Engineer: The target is a bacterial nucleoid-associated protein of the YbaB/EbfC family: MGIFDKIKDINEMRKQAKQIEMTLATVSVSGSSSGSKIKITMDGNQKIQSVEVSPDIAGDKAEIARHIRSALEDLFKQHKKILQSKFGGMMQ

The starting nanobody, numbered sequentially along its chain, is: QVQLQESGGGLVQAGGSLRLSCAVSGITVSEAFMYWYRQAPGKQRELVAIILNNGDEHYADSAKGRFTISRDNTKNTVYLQMDNLKPEDTAVYYCNALRRRRAYWGQGTQVTVSS

Folding the sequences together gives this model.
Amino acid sequence: MGIFDKIKDINEMRKQAKQIEMTLATVSVSGSSSGSKIKITMDGNQKIQSVEVSPDIAGDKAEIARHIRSALEDLFKQHKKILQSKFGGMMQ
Amino acid sequence: QVQLQESGGGLVQAGGSLRLSCAVSGITVSEAFMYWYRQAPGKQRELVAIILNNGDEHYADSAKGRFTISRDNTKNTVYLQMDNLKPEDTAVYYCNALRRRRAYWGQGTQVTVSS
């Protein structure tokens, strides 16, 4: 009975994990660079949904790279906040 | 301890409406993710709607525009308003809660939509 019970427990954990993944897919998170030159949107599972580039973005390759980095840093900051605020009760 | 009890199912003609209720005890609905699922005979259980702890709502494609999930925190109850029902909506509807990494299920309520 022990090994069949362990198999059932693993299957239930897998079903719950899939439900959490599905729920995270419904959450949208965005991060923006300074001046909103680049905006990146992903779901709660960190799957990128869109990248918006302002039509007035300018600068050399290094400046554009800084906008991308800034947008990504903001994006992951916002993702952390949403996990804490929306999923905190589930983690207690 | 935690109990979810669905009600409001029944027989309805196509084009009609039903409102399902899920009375919850043992957990607070505003502190959980609340789901409606349905399962038609011979099919896998499928998601219908989600209401997150912050009130955000999400719907499966088959439900968009016709179904509305809501909750009443004072009654600790979650609802599914189903409008413009179709025979394809015939299924057992289940209320489900996810809180603190635990899932809780009701026993389901039958919805039958006749043509």

Analyst: All structures and effects here are computational predictions, and real binding may differ.

Engineer: The first candidate makes R100G and A103D in the binder's CDR3. R100 grazes the target's G89, M90 and Q92, and A103 grazes Q16 and Q19. Would predicted binding differ?

Analyst: Yes, it is weaker, so the starting design stays. No reliable pose emerges, and such marginal contacts don't explain the loss.

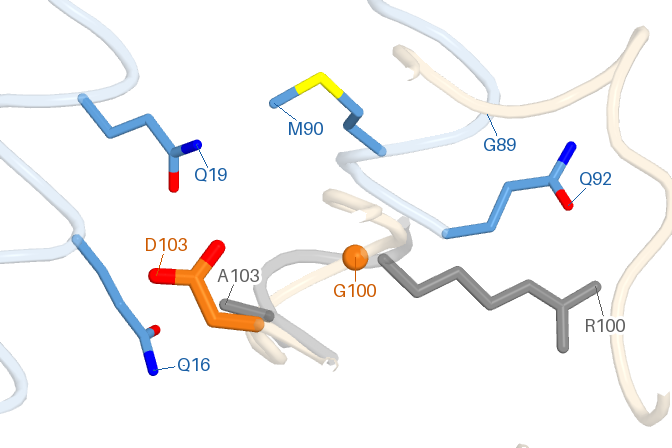
R100G and A103D near target Q16, Q19 and M90, with old side chains gray, new ones orange and target residues blue. Throughout, dashed lines are the polar contacts of just the one model drawn; the text follows the consensus of the predictions, so the two can differ.

Engineer: Next are Y35Q in CDR1 and N53E in CDR2. Y35 lies against target Q19 and M22 and hydrogen-bonds to T23, while N53 bonds to K86's backbone. What is the expected effect?

Analyst: Very unfavourable, with no dependable pose. Losing the ring against the target helix may be costly, though either mutation could be responsible.

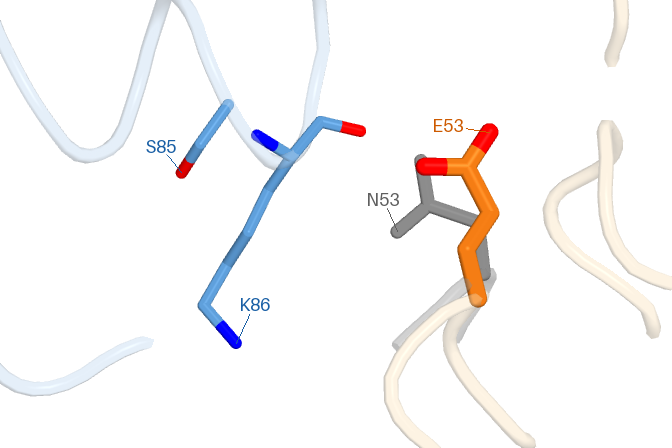
N53E beside target S85 and K86.

Engineer: N53I comes with N54D, where N54 rests on target K86. Is that bad news for predicted binding?

Analyst: No, good news, and this becomes the best design so far. I53 contacts target K86 and F87, with a backbone-to-backbone hydrogen bond to K86. D54 touches S85 and forms a salt bridge with K86. The pair plausibly suits lysine's greasy stem and charged tip.

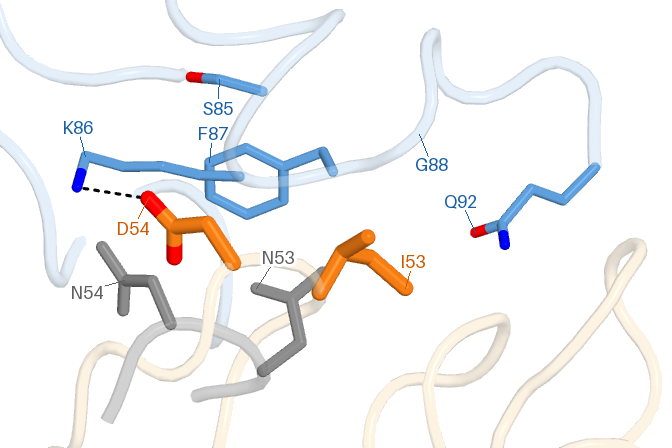
N53I and N54D with target S85, K86 and F87.

Engineer: Is H58Y, at a CDR2 residue resting on target T26, tolerated without loss of predicted affinity?

Analyst: No, some is lost, so H58 stays. Tyrosine also rests on T26, and the contacts don't explain the decline.

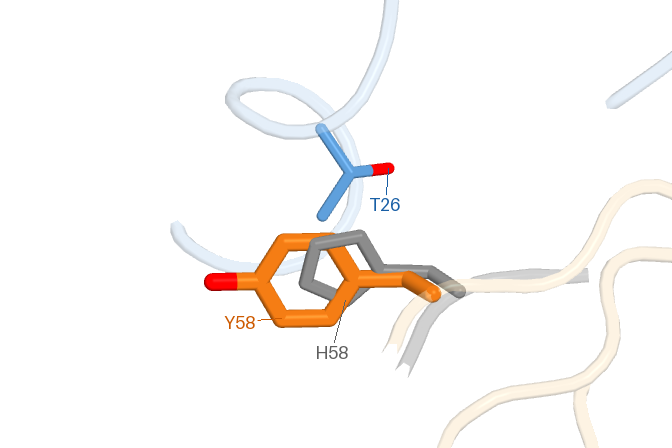
H58Y beside target T26.

Engineer: Now H58Y is paired with R101L in CDR3, where R101's backbone bonds to target Q16. Would dropping this candidate mean missing a better binder?

Analyst: No, predicted binding declines. L101 keeps that bond and reaches target I20, but the binder's I53 loses its backbone bond to K86. H58Y alone could account for the setback.

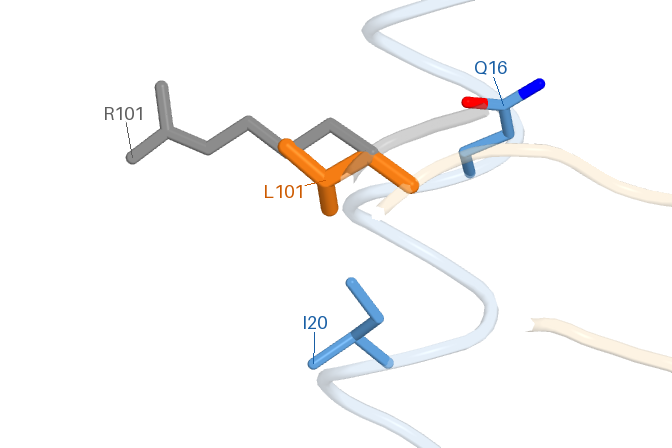
R101L near target Q16 and I20.

Engineer: L98 in CDR3 sits against target Q16, Q19 and I20, and A103 against Q16. After L98S and A103S, how well should it bind?

Analyst: Probably far less well, and no convincing pose appears. Serine at 98 may be too small and polar to cover I20, though that mutation isn't isolated.

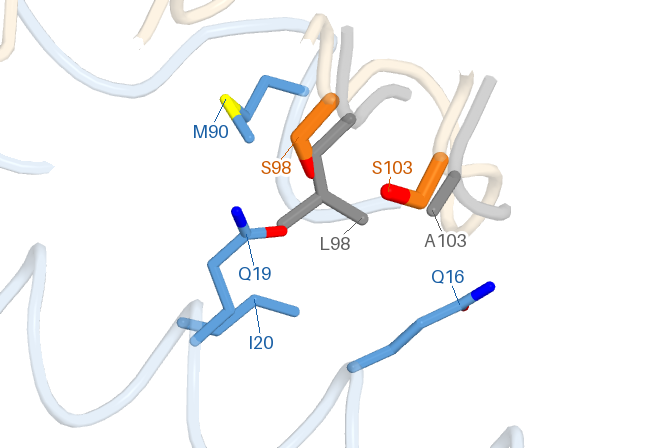
L98S and A103S near target Q16, Q19 and I20.

Engineer: Take Y35F, L52F, D56L and L98I. Y35 bonds to target T23, L52 in CDR2 touches K86 and F87, D56 pairs with K86, and L98 covers I20. Would predicted binding change?

Analyst: Yes, it is much weaker, with the pose uncertain. Removing both a bonding hydroxyl and a salt-bridging charge could explain it, but four mutations share the blame.

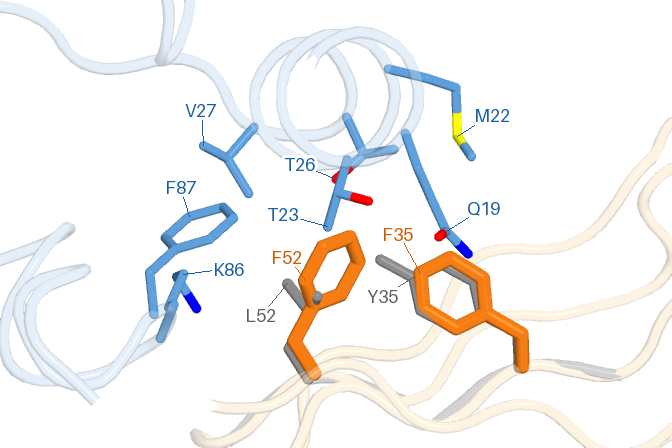
L52F and Y35F near target Q19, T23, K86 and F87.

Engineer: F33 in CDR1 contacts target F87 and M90, while R102 in CDR3 brushes Q16. Characterise the predicted effect of F33Y with R102Y.

Analyst: Strongly unfavourable. Y33 keeps both contacts and adds a hydrogen bond to F87's backbone, and Y102 still only brushes Q16. The contacts leave the drop unexplained.

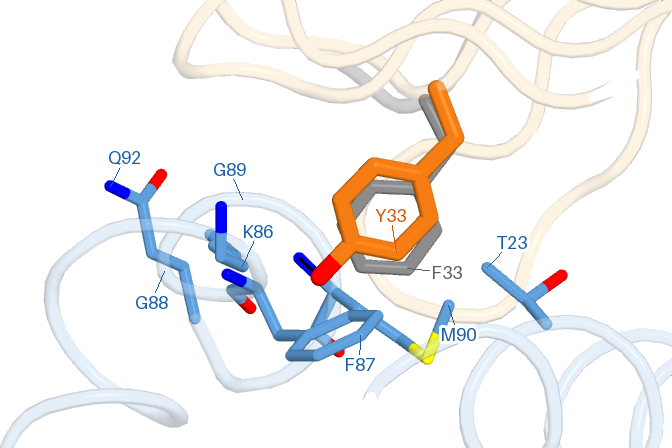
F33Y near target F87 and M90.

Engineer: Y35N alone replaces the tyrosine touching target Q19 and bonding to T23. Bad news for predicted binding?

Analyst: Yes, very bad, and no pose is trustworthy. Asparagine can hydrogen-bond, but probably lacks the reach and flat surface to serve both residues.

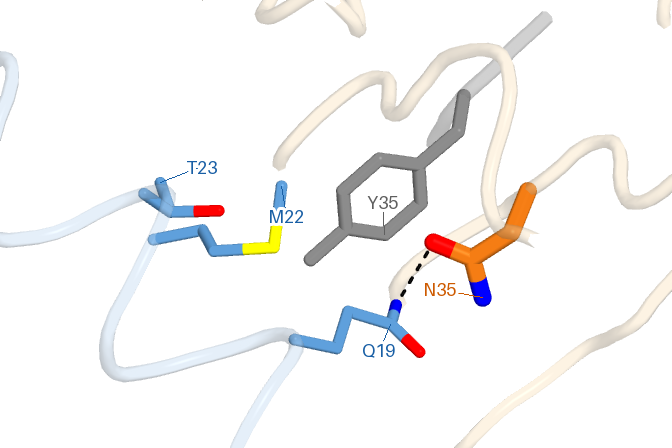
Y35N near target Q19, M22 and T23.

Engineer: L98F and R101S change the leucine on target Q16, Q19 and I20 and the arginine whose backbone bonds to Q16. Does predicted affinity survive?

Analyst: No, it falls sharply. Those contacts all persist, so they offer no explanation, although phenylalanine might fit less comfortably.

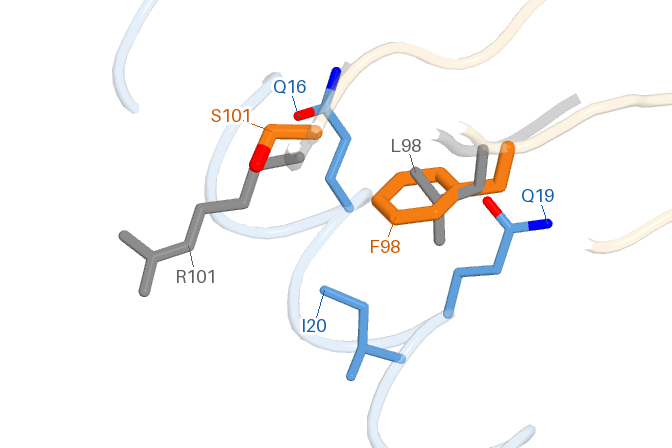
L98F and R101S near target Q16, Q19 and I20.

Engineer: Consider L52F, I53Q, H58Y and A103S. L52 and I53 touch target K86 and F87, H58 touches T26, and A103 touches Q16. Would dropping this one mean missing a better binder?

Analyst: Yes, it is predicted to bind better and becomes the best design so far. F52 reaches target T23 and V27, S103 hydrogen-bonds to Q19, Y58 stays on T26, and Q53 only skims K86. The new ring and hydrogen bond may help, but neither is isolated. Three of these mutations appeared in weaker candidates, so context seems to matter.

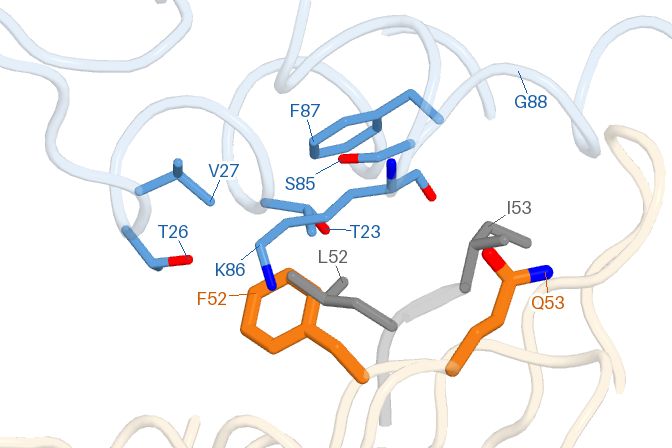
L52F and I53Q near target T23, V27, K86 and F87.

Engineer: D54 forms a salt bridge with target K86, and Y58 rests on T26. How well should it bind after D54F and Y58H?

Analyst: Probably much less well. H58 still meets T26, but F54 touches only S85. The lost charge pairing is a likely cause.

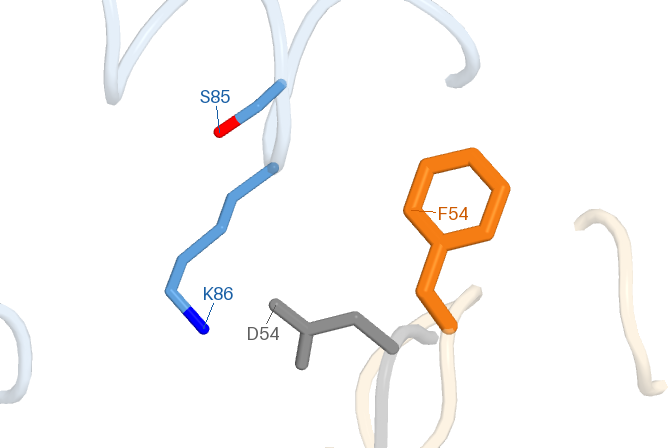
D54F beside target S85 and K86.

Engineer: F33 now contacts target T23, K86, F87 and M90, and R100 contacts Q92. Would F33V with R100G alter predicted binding?

Analyst: Yes, it is stronger, making this the best design so far. V33 touches only F87, and G100 has no lasting contact. However, the binder's F52 gains K86 and its Y35 settles against T23. A smaller residue at 33 may give these rings room, though R100G could contribute.

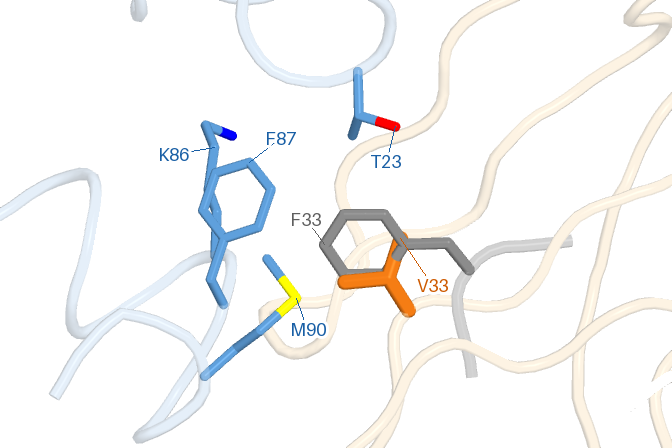
F33V near target T23, K86, F87 and M90.

Engineer: Y35 contacts target Q19 and bonds to T23, while Y58 lies on T26. What is the expected effect of Y35F and Y58W?

Analyst: Unfavourable. F35 moves to target Q16 and I20, W58 moves to T23, and the binder's F52 loses T23. The binder seems to slide along the helix, perhaps for want of Y35's hydroxyl.

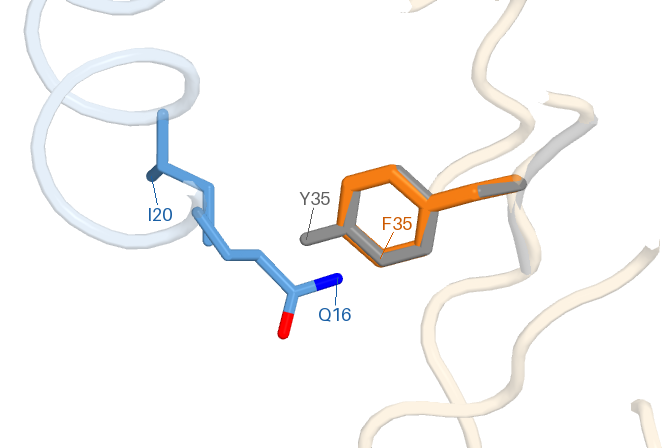
Y35F with target Q16 and I20, the earlier binder laid onto the new pose.

Engineer: Next come F52I, D54N, D56F and Y58L. F52 spans target T23, V27, K86 and F87, both aspartates pair with K86, and Y58 covers T26. Is this bad news for predicted binding?

Analyst: Yes, the loss is large and no credible pose remains. Both charges facing K86 disappear along with two rings, so the cause can't be narrowed down.

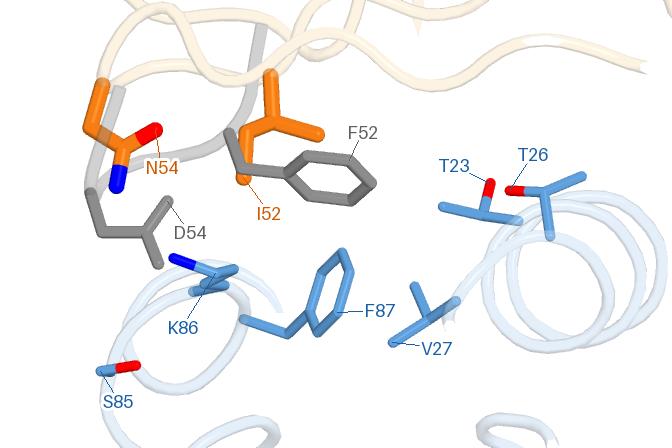
F52I and D54N near target T23, V27, S85 and K86.

Engineer: Are Y35H, F52Q, D54W and R102Q tolerated? Y35 bonds to target T23, F52 spans T23 to F87, D54 holds S85 and K86, and R102 grazes Q16.

Analyst: No, predicted affinity drops steeply and the pose is unresolved. Changing three central contacts together probably removes too much support.

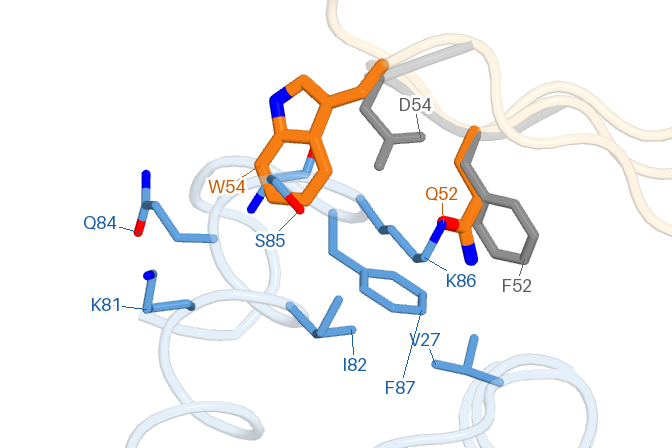
F52Q and D54W near target V27, S85, K86 and F87.

Engineer: Y58D alone replaces the ring on target T26. Would skipping it mean missing a better binder?

Analyst: No, predicted binding declines greatly. D58 hardly reaches T26, and the binder's D54 loses a backbone bond to S85. A short, charged side chain probably can't cover T26 as histidine or tyrosine does.

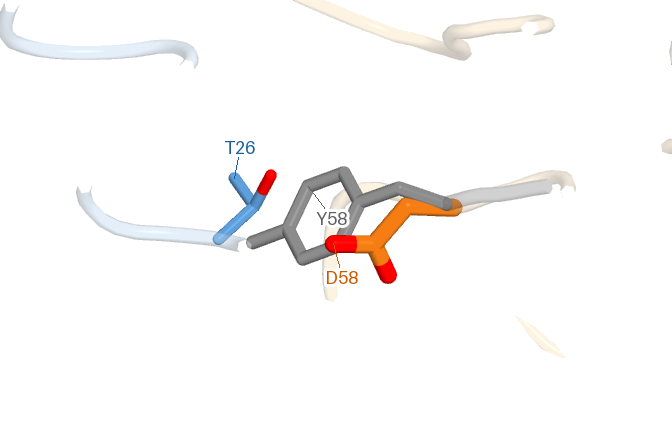
Y58D beside target T26.

Engineer: Q53 now touches target K86 and F87 and bonds to the backbones of K86 and G88. After Q53I, how well should it bind?

Analyst: Probably better, and this is now the best design so far. I53 gives up the G88 bond and keeps the rest. A nonpolar side chain against F87 seems worth more than that hydrogen bond.

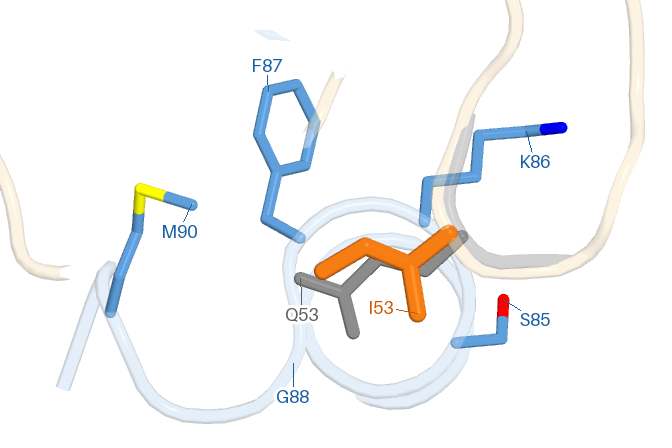
Q53I near target K86, F87 and G88.

Engineer: I50 in CDR2 only just reaches target T23 and T26. Would I50H change predicted binding?

Analyst: Yes, it is weaker. H50 contacts both and hydrogen-bonds to T26, but the binder's D54 loses a bond to S85, and its R101 loses one to M90. The local gain may disturb the fit elsewhere.

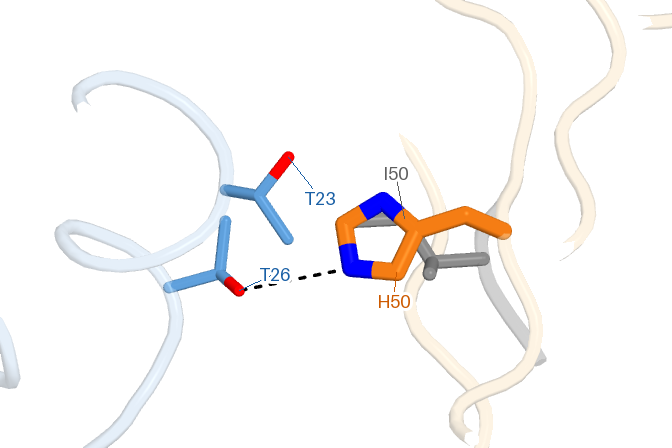
I50H beside target T23 and T26.

Engineer: Which design is best overall?

Analyst: The Q53I candidate, which has a confidently modelled interface and is predicted to bind far better than the start. It carries F33V, L52F, N53I, N54D, H58Y, R100G and A103S: QVQLQESGGGLVQAGGSLRLSCAVSGITVSEAVMYWYRQAPGKQRELVAIIFIDGDEYYADSAKGRFTISRDNTKNTVYLQMDNLKPEDTAVYYCNALRGRRSYWGQGTQVTVSS

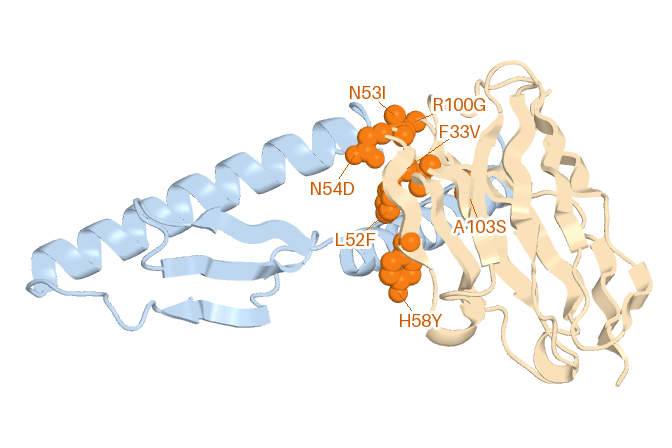
The final complex, with the target pale blue, the binder pale orange and side chains differing from the start as orange spheres.

Engineer: What does this target want from a binder?

Analyst: The predictions favour gripping two patches. Along the target's helix from Q16 to T26, they favour tyrosine at binder position 35, bonding to T23, a ring at 58 over T26, and leucine at 98 against I20 and nearby M90. Small polar residues at 96 and 103 hydrogen-bond to Q19.

Around the target's S85 to F87, they favour aspartates at 54 and 56 for K86's charge, and isoleucine at 53 with valine at 33 against F87. Phenylalanine at 52 bridges the two patches. Many of these preferences come from combined mutations, so they are less certain individually.

The predictions argue against replacing Y35, removing the charges facing K86, or putting aspartate at 58 or histidine at 50. An extra hydrogen bond is not enough by itself: Y33, H50 and Q53 each offer one, yet their designs are predicted to bind less well.